# A nanobody against a MarR family regulator

The binder covers a largely helical surface of a MarR family transcriptional regulator from Acidimicrobiia, where leucines and alanines lie among serines and acidic residues. All structures and binding outcomes here come from computer prediction, with nothing measured in a laboratory.

Target sequence: MAEVDLTLAQYRVLVFVDGVDRPATEVARLLGVSPSTLTSVVDGLCGRDLVQRLSDPADGRRVVLSITDDGRARVARADAAVADRLSGLLARLGPERASAALDGLDLLNEAMDDYLREHFGGRR

Starting nanobody: QVKLEESGGGSVQAGGSLRLSCAASGHTSSGLAMGWFRQVPGKEREGVARIFTKDGNTWYADSVRDRFTISQDNAKNTVYLQMNSLKLEDTAIYYCTLFGFSLGRFFGLKPVWGQGTQVTVSS

The two are predicted to dock like this:
Amino acid sequence: MAEVDLTLAQYRVLVFVDGVDRPATEVARLLGVSPSTLTSVVDGLCGRDLVQRLSDPADGRRVVLSITDDGRARVARADAAVADRLSGLLARLGPERASAALDGLDLLNEAMDDYLREHFGGRR
Amino acid sequence: QVKLEESGGGSVQAGGSLRLSCAASGHTSSGLAMGWFRQVPGKEREGVARIFTKDGNTWYADSVRDRFTISQDNAKNTVYLQMNSLKLEDTAIYYCTLFGFSLGRFFGLKPVWGQGTQVTVSS
Repeated sequence: MAEVDLTLAQYRVLVFVDGVDRPATEVARLLGVSPSTLTSVVDGLCGRDLVQRLSDPADGRRVVLSITDDGRARVARADAAVADRLSGLLARLGPERASAALDGLDLLNEAMDDYLREHFGGRR
Repeated sequence: QVKLEESGGGSVQAGGSLRLSCAASGHTSSGLAMGWFRQVPGKEREGVARIFTKDGNTWYADSVRDRFTISQDNAKNTVYLQMNSLKLEDTAIYYCTLFGFSLGRFFGLKPVWGQGTQVTVSS
């Protein structure tokens, strides 16, 4: 329902750097794209002031990508738009089945947290 | 970051009433549902009531249906649990929850939990 003026590639870049600055090379690897493709996506994001390029403190020749306040707001709007659609689907189920669906997802989240704790030192 | 603050707990005699409040602050615009779970020490937590924030539909556990009422004030990002006809078995720590969504997380439908508020029902 809400308008989101982002391509999927742009959104994924923003999410990868939300809360953590990342080297551009790492972001290209996470997206599974060539460096030239990532540069094109990041150029668009920088032109809209959603991401900025910074120098790597450990190596001044490396580019680190950092999300801006506007970039964080854009991610939040995209998430809210999907949440709005999910709310409509939950309404179609009615409260009993919708509550059961959320309980099911909570169980899957618990299983994932247990797995991560066993393998990576997660949290409660 | 989303934070939840519960209030309104305390001690009451069986048959009495309490009203719990939970205020959400931070980025709540992707919230799908708010609600209450409760836990008796040594037992698994259990769902008590849930409200779906956009349409206002409610769900209640069978053990509290017709005695408890959940409601919301969206202008304040706050939900309330009116607990009437309280029984000894309602004694527990009550936790507020919010189910939010984020596309960027693999299992993004994950509840945020409050710190909990004690409800004690005595005879």

Numbering runs sequentially along each chain, without an antibody scheme. Each mutant is made from the running best and compared with it, beginning with the starting nanobody. Mutations are always in the binder, and CDR1, CDR2 and CDR3 are its binding loops.

## 1. Positions 52, 102 and 107

Q: What follows from F to V at position 52, S to R at position 102 and F to L at position 107?

A: The set is predicted to diminish binding and is dropped. In CDR2, F52 lies against target L90, P95, A98, S99 and L102. In CDR3, F107 meets target L108 and N109, while S102 has no steady partner. Smaller side chains may fill the hydrophobic sites less well, but the mutant's placement is too uncertain to tell.

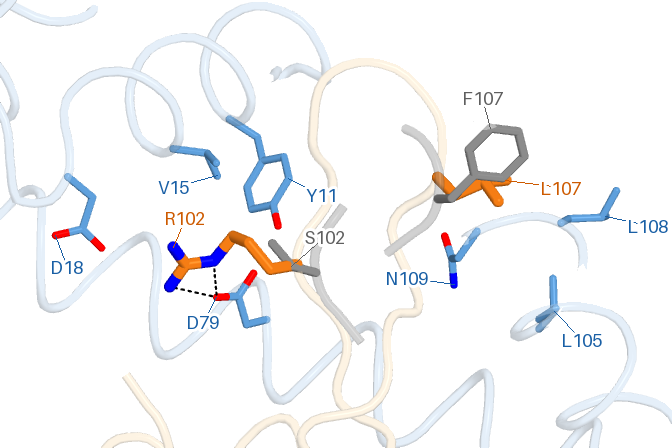
Positions 107 (F to L) and 102 (S to R), old side chains gray and new orange, with target Y11, D18, L108 and N109 in blue. These views use one predicted model apiece and draw its polar contacts as dashes; the description keeps to bonds found in a majority of the models.

## 2. Position 52

Q: What does F to R at position 52 do alone?

A: Predicted binding diminishes sharply, so F52 stays. No reliable bound structure emerges. The likely problem is a charge replacing a ring on the mostly nonpolar patch around target L90, A98 and L102.

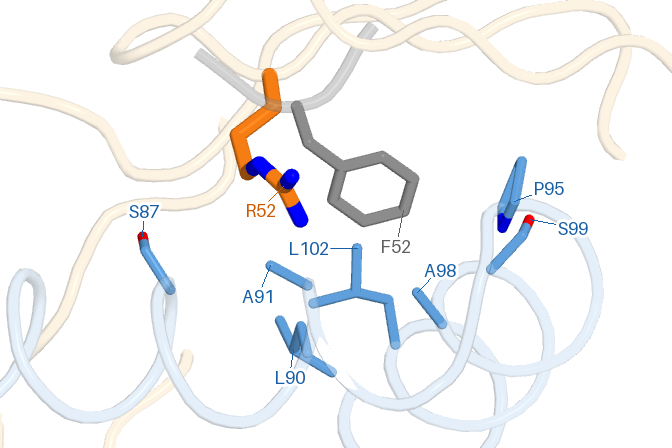
F to R at position 52, with target L90, P95, A98 and L102.

## 3. Position 50

Q: How does R to Y at position 50 fare?

A: It is predicted to diminish binding and is discarded. R50, in CDR2, hydrogen-bonds to target S99, including its backbone, rests on target L102 and forms a salt bridge with target D103. Tyrosine cannot supply that positive charge, a plausible cause, although the mutant's position on the target is unresolved.

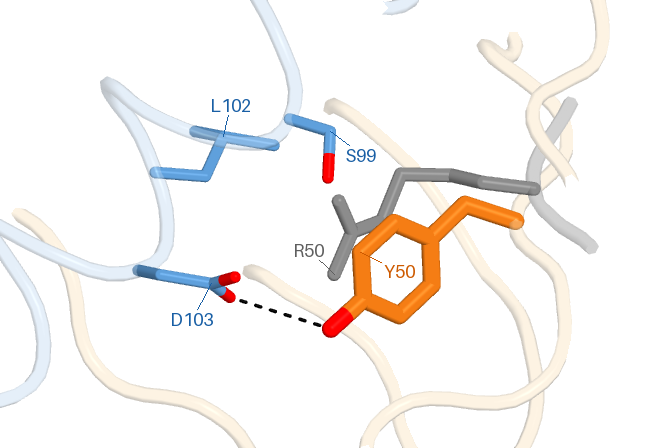
R to Y at position 50, with target S99, L102 and D103.

## 4. Position 101

Q: What comes of F to M at position 101?

A: A boost in binding is predicted, making this the running best. The CDR3 methionine keeps the ring's contacts with target V82 and L86 and adds A83. Binder L109 gains target L102 and D106, while binder K110 loses its salt bridge to target D113. A flexible hydrophobic chain may let the loop settle differently.

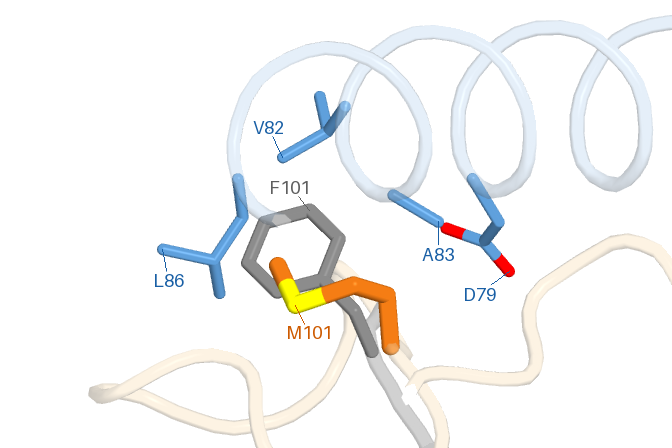
F to M at position 101, with target V82, A83 and L86.

## 5. Positions 99, 101 and 110

Q: What about F to H at position 99, M to F at position 101 and K to Y at position 110?

A: Together these CDR3 mutations are predicted to boost binding, and all are carried forward. H99 sits against target L102 and D106, as the phenylalanine did, and adds a hydrogen bond to that aspartate. The restored F101 covers target D79, V82, A83 and L86. Y110 grazes target N109, where the lysine had no steady contact. A polar ring beside an acid makes chemical sense, but its contribution is not isolated.

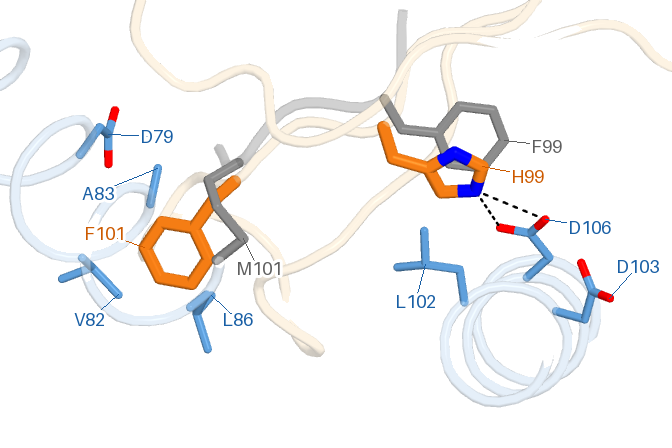
Positions 101 (M to F) and 99 (F to H), with target V82, L86, L102 and D106.

## 6. Positions 52, 102, 104 and 111

Q: What results from F to I at position 52, S to K at position 102, G to E at position 104 and P to V at position 111?

A: Predicted binding is about the same, and the running best stands. I52 keeps target L90 and A98 but loses P95 and L102. K102 forms a salt bridge with target D18, while E104 and V111 make only glancing contacts. Gains may offset losses, or a bulky nonpolar residue may simply suffice at position 52.

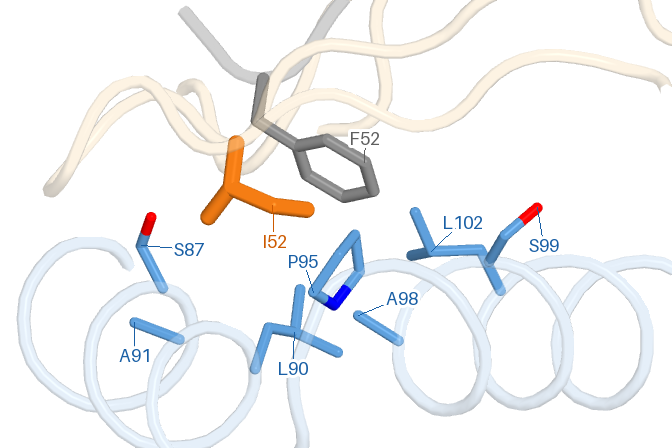
F to I at position 52, with target L90, P95, A98 and L102.

## 7. Position 103

Q: What is the effect of L to G at position 103?

A: This is predicted to boost binding, and G103 joins the running best. The CDR3 leucine lay against target M1 and Y11. Glycine gives up that packing but keeps the backbone hydrogen bonds to target Y11 and D79. No new contact explains the gain; perhaps glycine lets the backbone make those bonds with less strain.

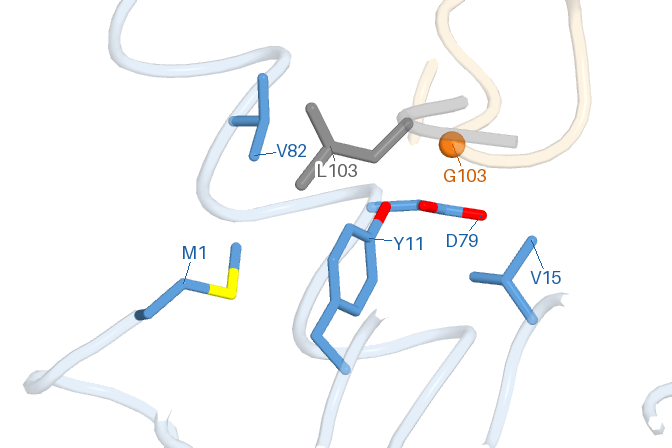
L to G at position 103, with target M1, Y11 and D79.

## 8. Position 50

Q: What happens with R to A at position 50?

A: Binding is predicted to diminish greatly, so R50 remains. Alanine holds none of arginine's contacts with target S99, L102 and D103. Farther away, CDR3 loses packing against target L86, L108 and M112, suggesting that the arginine helps seat the whole binder.

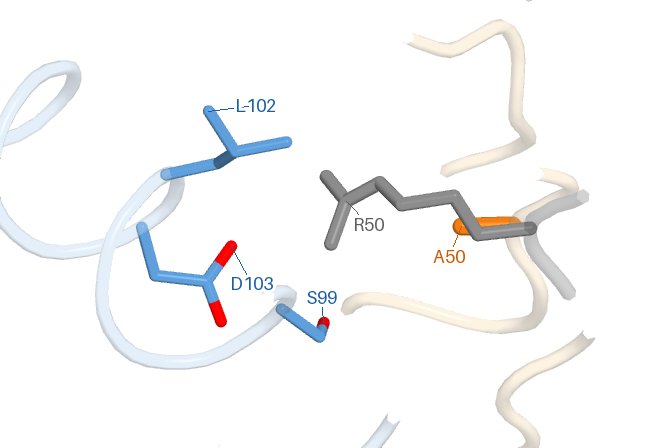
R to A at position 50, with target S99, L102 and D103.

## 9. Positions 29, 30, 32 and 102

Q: How do S to A at position 29, S to P at position 30, L to Y at position 32 and S to H at position 102 fare?

A: They diminish predicted binding and are set aside. In CDR1, A29 and P30 lack steady partners, whereas S30 rested on target D79. Y32 keeps target A83, L86 and S87 and extends to L90 and L102. H102 reaches target V15 and D18 and hydrogen-bonds to D79. These added contacts do not explain the decline, though proline or tyrosine might distort CDR1.

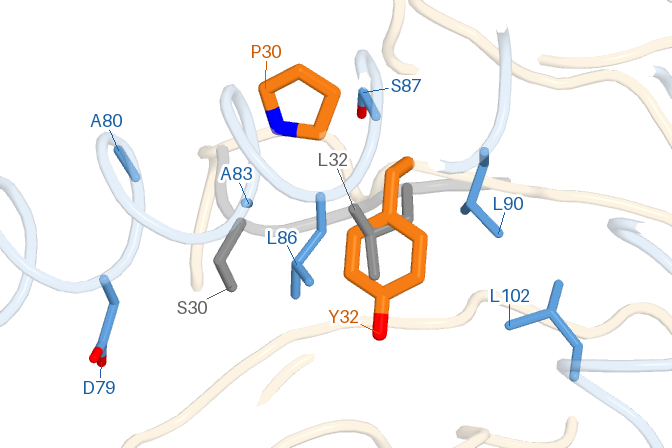
Positions 32 (L to Y) and 30 (S to P), with target D79, A83, L86 and L90.

## 10. Position 32

Q: What does L to I at position 32 do?

A: It leaves predicted binding essentially unchanged and is not adopted. Isoleucine keeps target A83 and L86 but lets go of S87. Either branched hydrocarbon appears to suit this nonpolar spot.

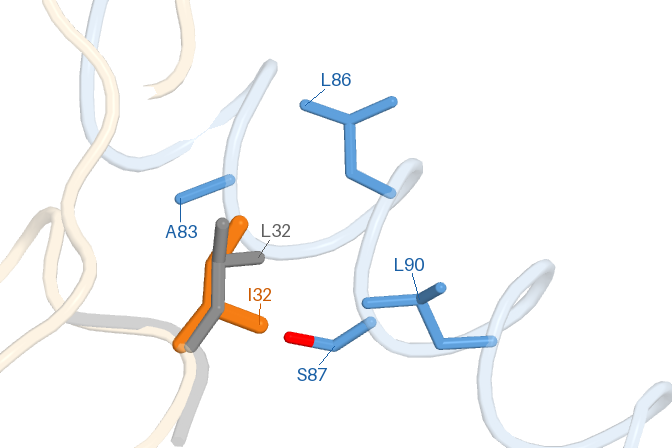
L to I at position 32, with target A83, L86 and S87.

## 11. Positions 52, 55, 104 and 109

Q: What follows from F to R at position 52, D to N at position 55, G to T at position 104 and L to S at position 109?

A: The combination is predicted to diminish binding severely and is dropped. R52 hydrogen-bonds to the backbone of target L90 and keeps A98, but loses P95 and L102. S109 keeps target L105 and a backbone bond to N109 while losing L86. N55 still only brushes target A91, and T104 rests on target V15. Lost hydrophobic coverage is a likely cause, consistent with mutant 2.

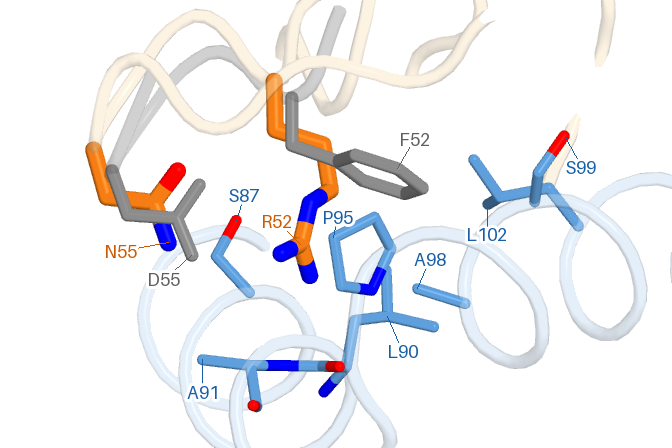
Positions 52 (F to R) and 55 (D to N), with target L90, A91, P95 and A98.

## 12. Positions 50, 55, 102 and 111

Q: What comes of R to K at position 50, D to Y at position 55, S to D at position 102 and P to L at position 111?

A: Little change in binding is predicted, so the running best holds. K50 preserves the hydrogen bonds to target S99 and the salt bridge to D103, suggesting that a long, positive side chain is what matters. Y55 gains packing on target S87 and A91, but binder D102 sits near the like-charged target D79, and L111 merely skims target D106. These effects may cancel.

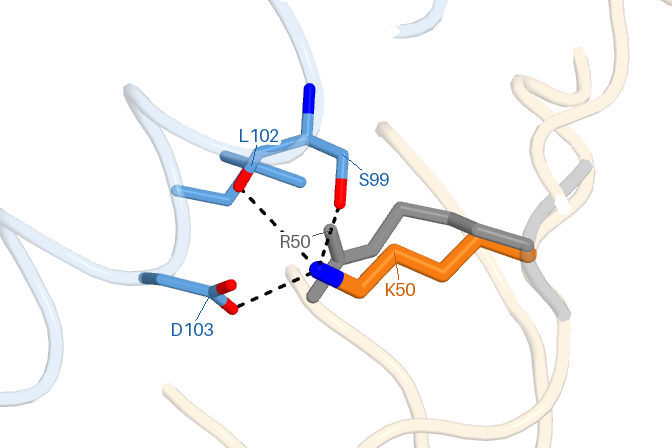
R to K at position 50, with target S99, L102 and D103.

## 13. Position 106

Q: What about F to A at position 106?

A: Predicted binding holds roughly steady, and F106 stays. Alanine still touches target M112, so this CDR3 position seems not to need a large ring.

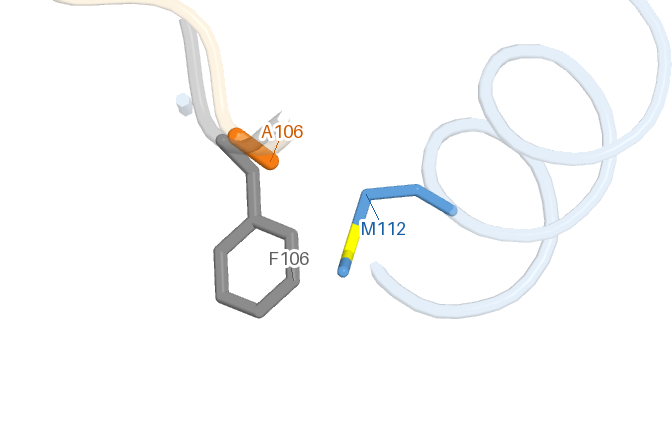
F to A at position 106, with target M112.

## 14. Position 57

Q: How does N to S at position 57 fare?

A: It makes no clear difference to predicted binding and is not kept. Both small polar residues lie against target P95, which suggests that the CDR2 asparagine's amide has no special role.

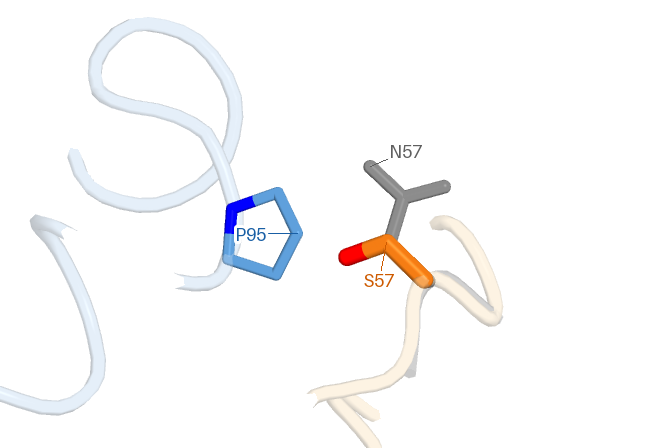
N to S at position 57, with target P95.

## 15. Positions 50, 54, 102 and 103

Q: What results from R to T at position 50, K to R at position 54, S to N at position 102 and G to L at position 103?

A: Predicted binding diminishes steeply, and the mutant is discarded. T50 only grazes target S99 and loses the salt bridge to D103. L103 meets target Y11 and V15 but lacks glycine's backbone bonds. R54 gains a salt bridge to target D84, and N102 has no steady partner. Mutants 7 and 8 point to positions 103 and 50 as the likely costs.

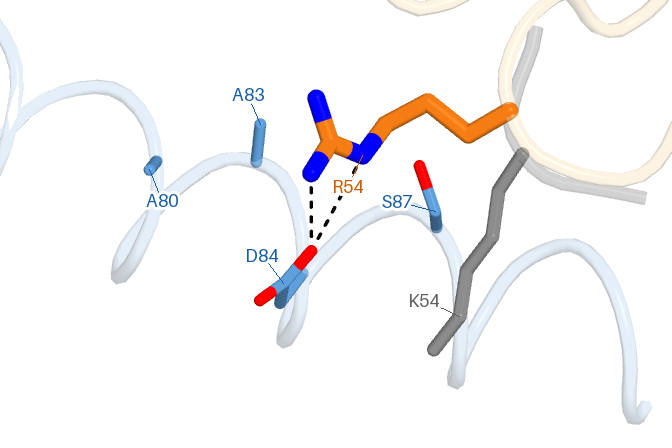
K to R at position 54, with the old binder laid onto the new pose and target A83, D84 and S87.

## 16. Positions 32, 104 and 106

Q: What happens with L to N at position 32, G to Y at position 104 and F to K at position 106?

A: These are predicted to diminish binding heavily, and none is kept. N32 hydrogen-bonds to target S87 and the backbone of A83 but loses L86. Y104 reaches target F16, and K106 still touches target M112. Polar bonds may be a poor trade for covering a leucine, though the other mutations could share the blame.

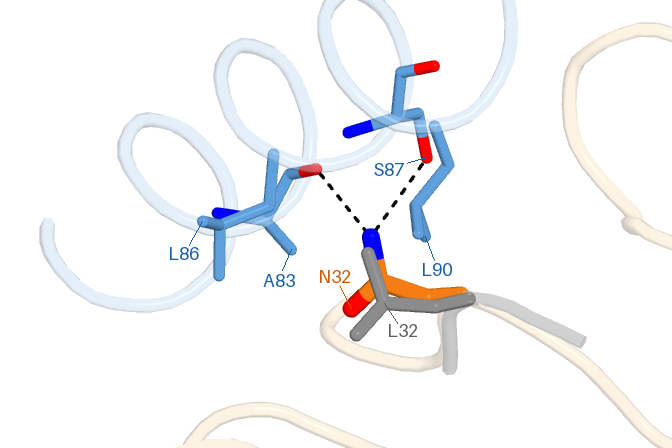
L to N at position 32, with target A83, L86 and S87.

## 17. Positions 57, 103 and 110

Q: What is the effect of N to R at position 57, G to L at position 103 and Y to K at position 110?

A: Binding is predicted to diminish markedly, leaving the running best in place. R57 gains target A91 and a hydrogen bond to the backbone of L90, while binder F52 and W59 lose target P95. L103 lacks the backbone bonds to target Y11 and D79, and K110 forms a salt bridge with target D113. The new polar contacts apparently fail to offset the disruption in CDR2 and CDR3.

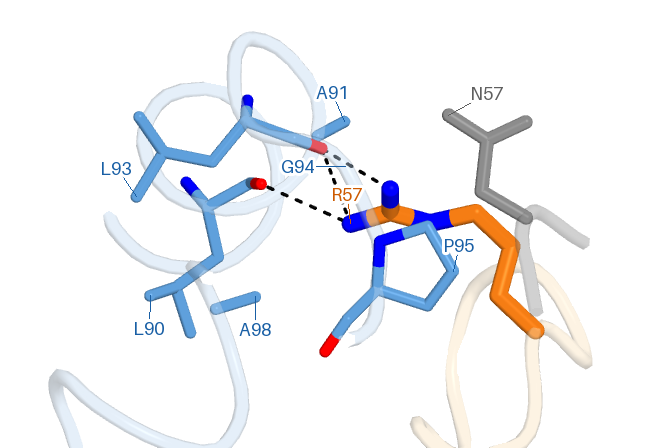
N to R at position 57, with target L90, A91 and P95.

## 18. Positions 29, 32, 106 and 109

Q: How do S to P at position 29, L to I at position 32, F to P at position 106 and L to V at position 109 fare?

A: The group is predicted to boost binding and becomes the running best. P29 has no steady partner, I32 narrows its contact to target L86, and P106 keeps target M112. V109 loses target L86 but retains L105 and the backbone bond to N109. The contacts do not explain the gain. The prolines may stiffen their loops, but no single mutation can be credited.

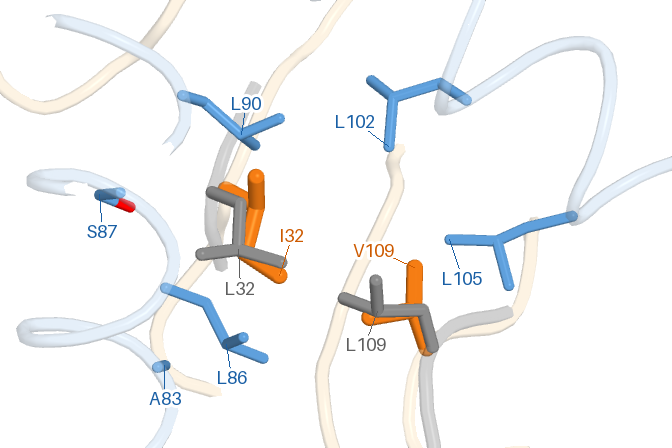
Positions 32 (L to I) and 109 (L to V), with target A83, L86 and L105.

## The resulting design

Mutant 18 is the overall best, with a confidently modelled interface and far stronger predicted binding than the start. It differs from the start by P29, I32, H99, G103, P106, V109 and Y110.

Final nanobody: QVKLEESGGGSVQAGGSLRLSCAASGHTPSGIAMGWFRQVPGKEREGVARIFTKDGNTWYADSVRDRFTISQDNAKNTVYLQMNSLKLEDTAIYYCTLHGFSGGRPFGVYPVWGQGTQVTVSS

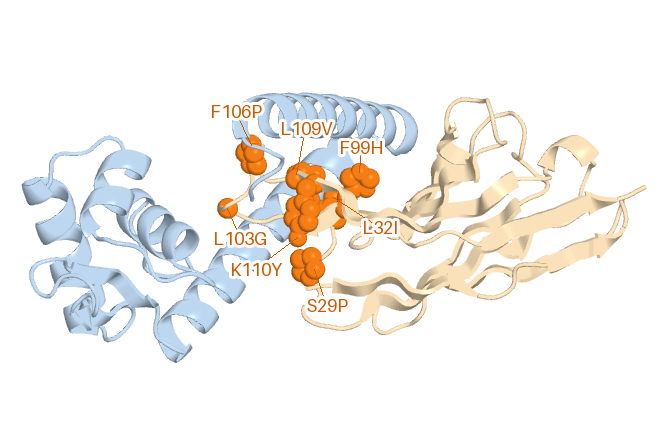
The final complex, target pale blue and binder pale orange, with side chains that differ from the start as orange spheres.

## What this target wants

In CDR2, the predictions favor a long, positive side chain at position 50, facing target S99 and D103: arginine, or probably lysine. Position 52 suits a bulky hydrophobe near target A98 and L102. Binder K54 pairs with target D84, and binder W59 covers target P95, E96 and S99, though neither is tested alone.

Around target L86, they favor leucine or isoleucine at position 32 and phenylalanine or methionine at position 101. Glycine is preferred to leucine at position 103, whose backbone bonds to target Y11 and D79. The best design also sets a hydrogen-bonding histidine at position 99 against target D106, and nonpolar residues at positions 107 and 109 against target L108 and L105. Positions 57 and 106 tolerate small side chains.

The predictions argue against short or uncharged residues at position 50, arginine at position 52 and, less certainly, polar residues at position 32. They give little reason to chase extra salt bridges at the expense of hydrophobic packing or backbone hydrogen bonds.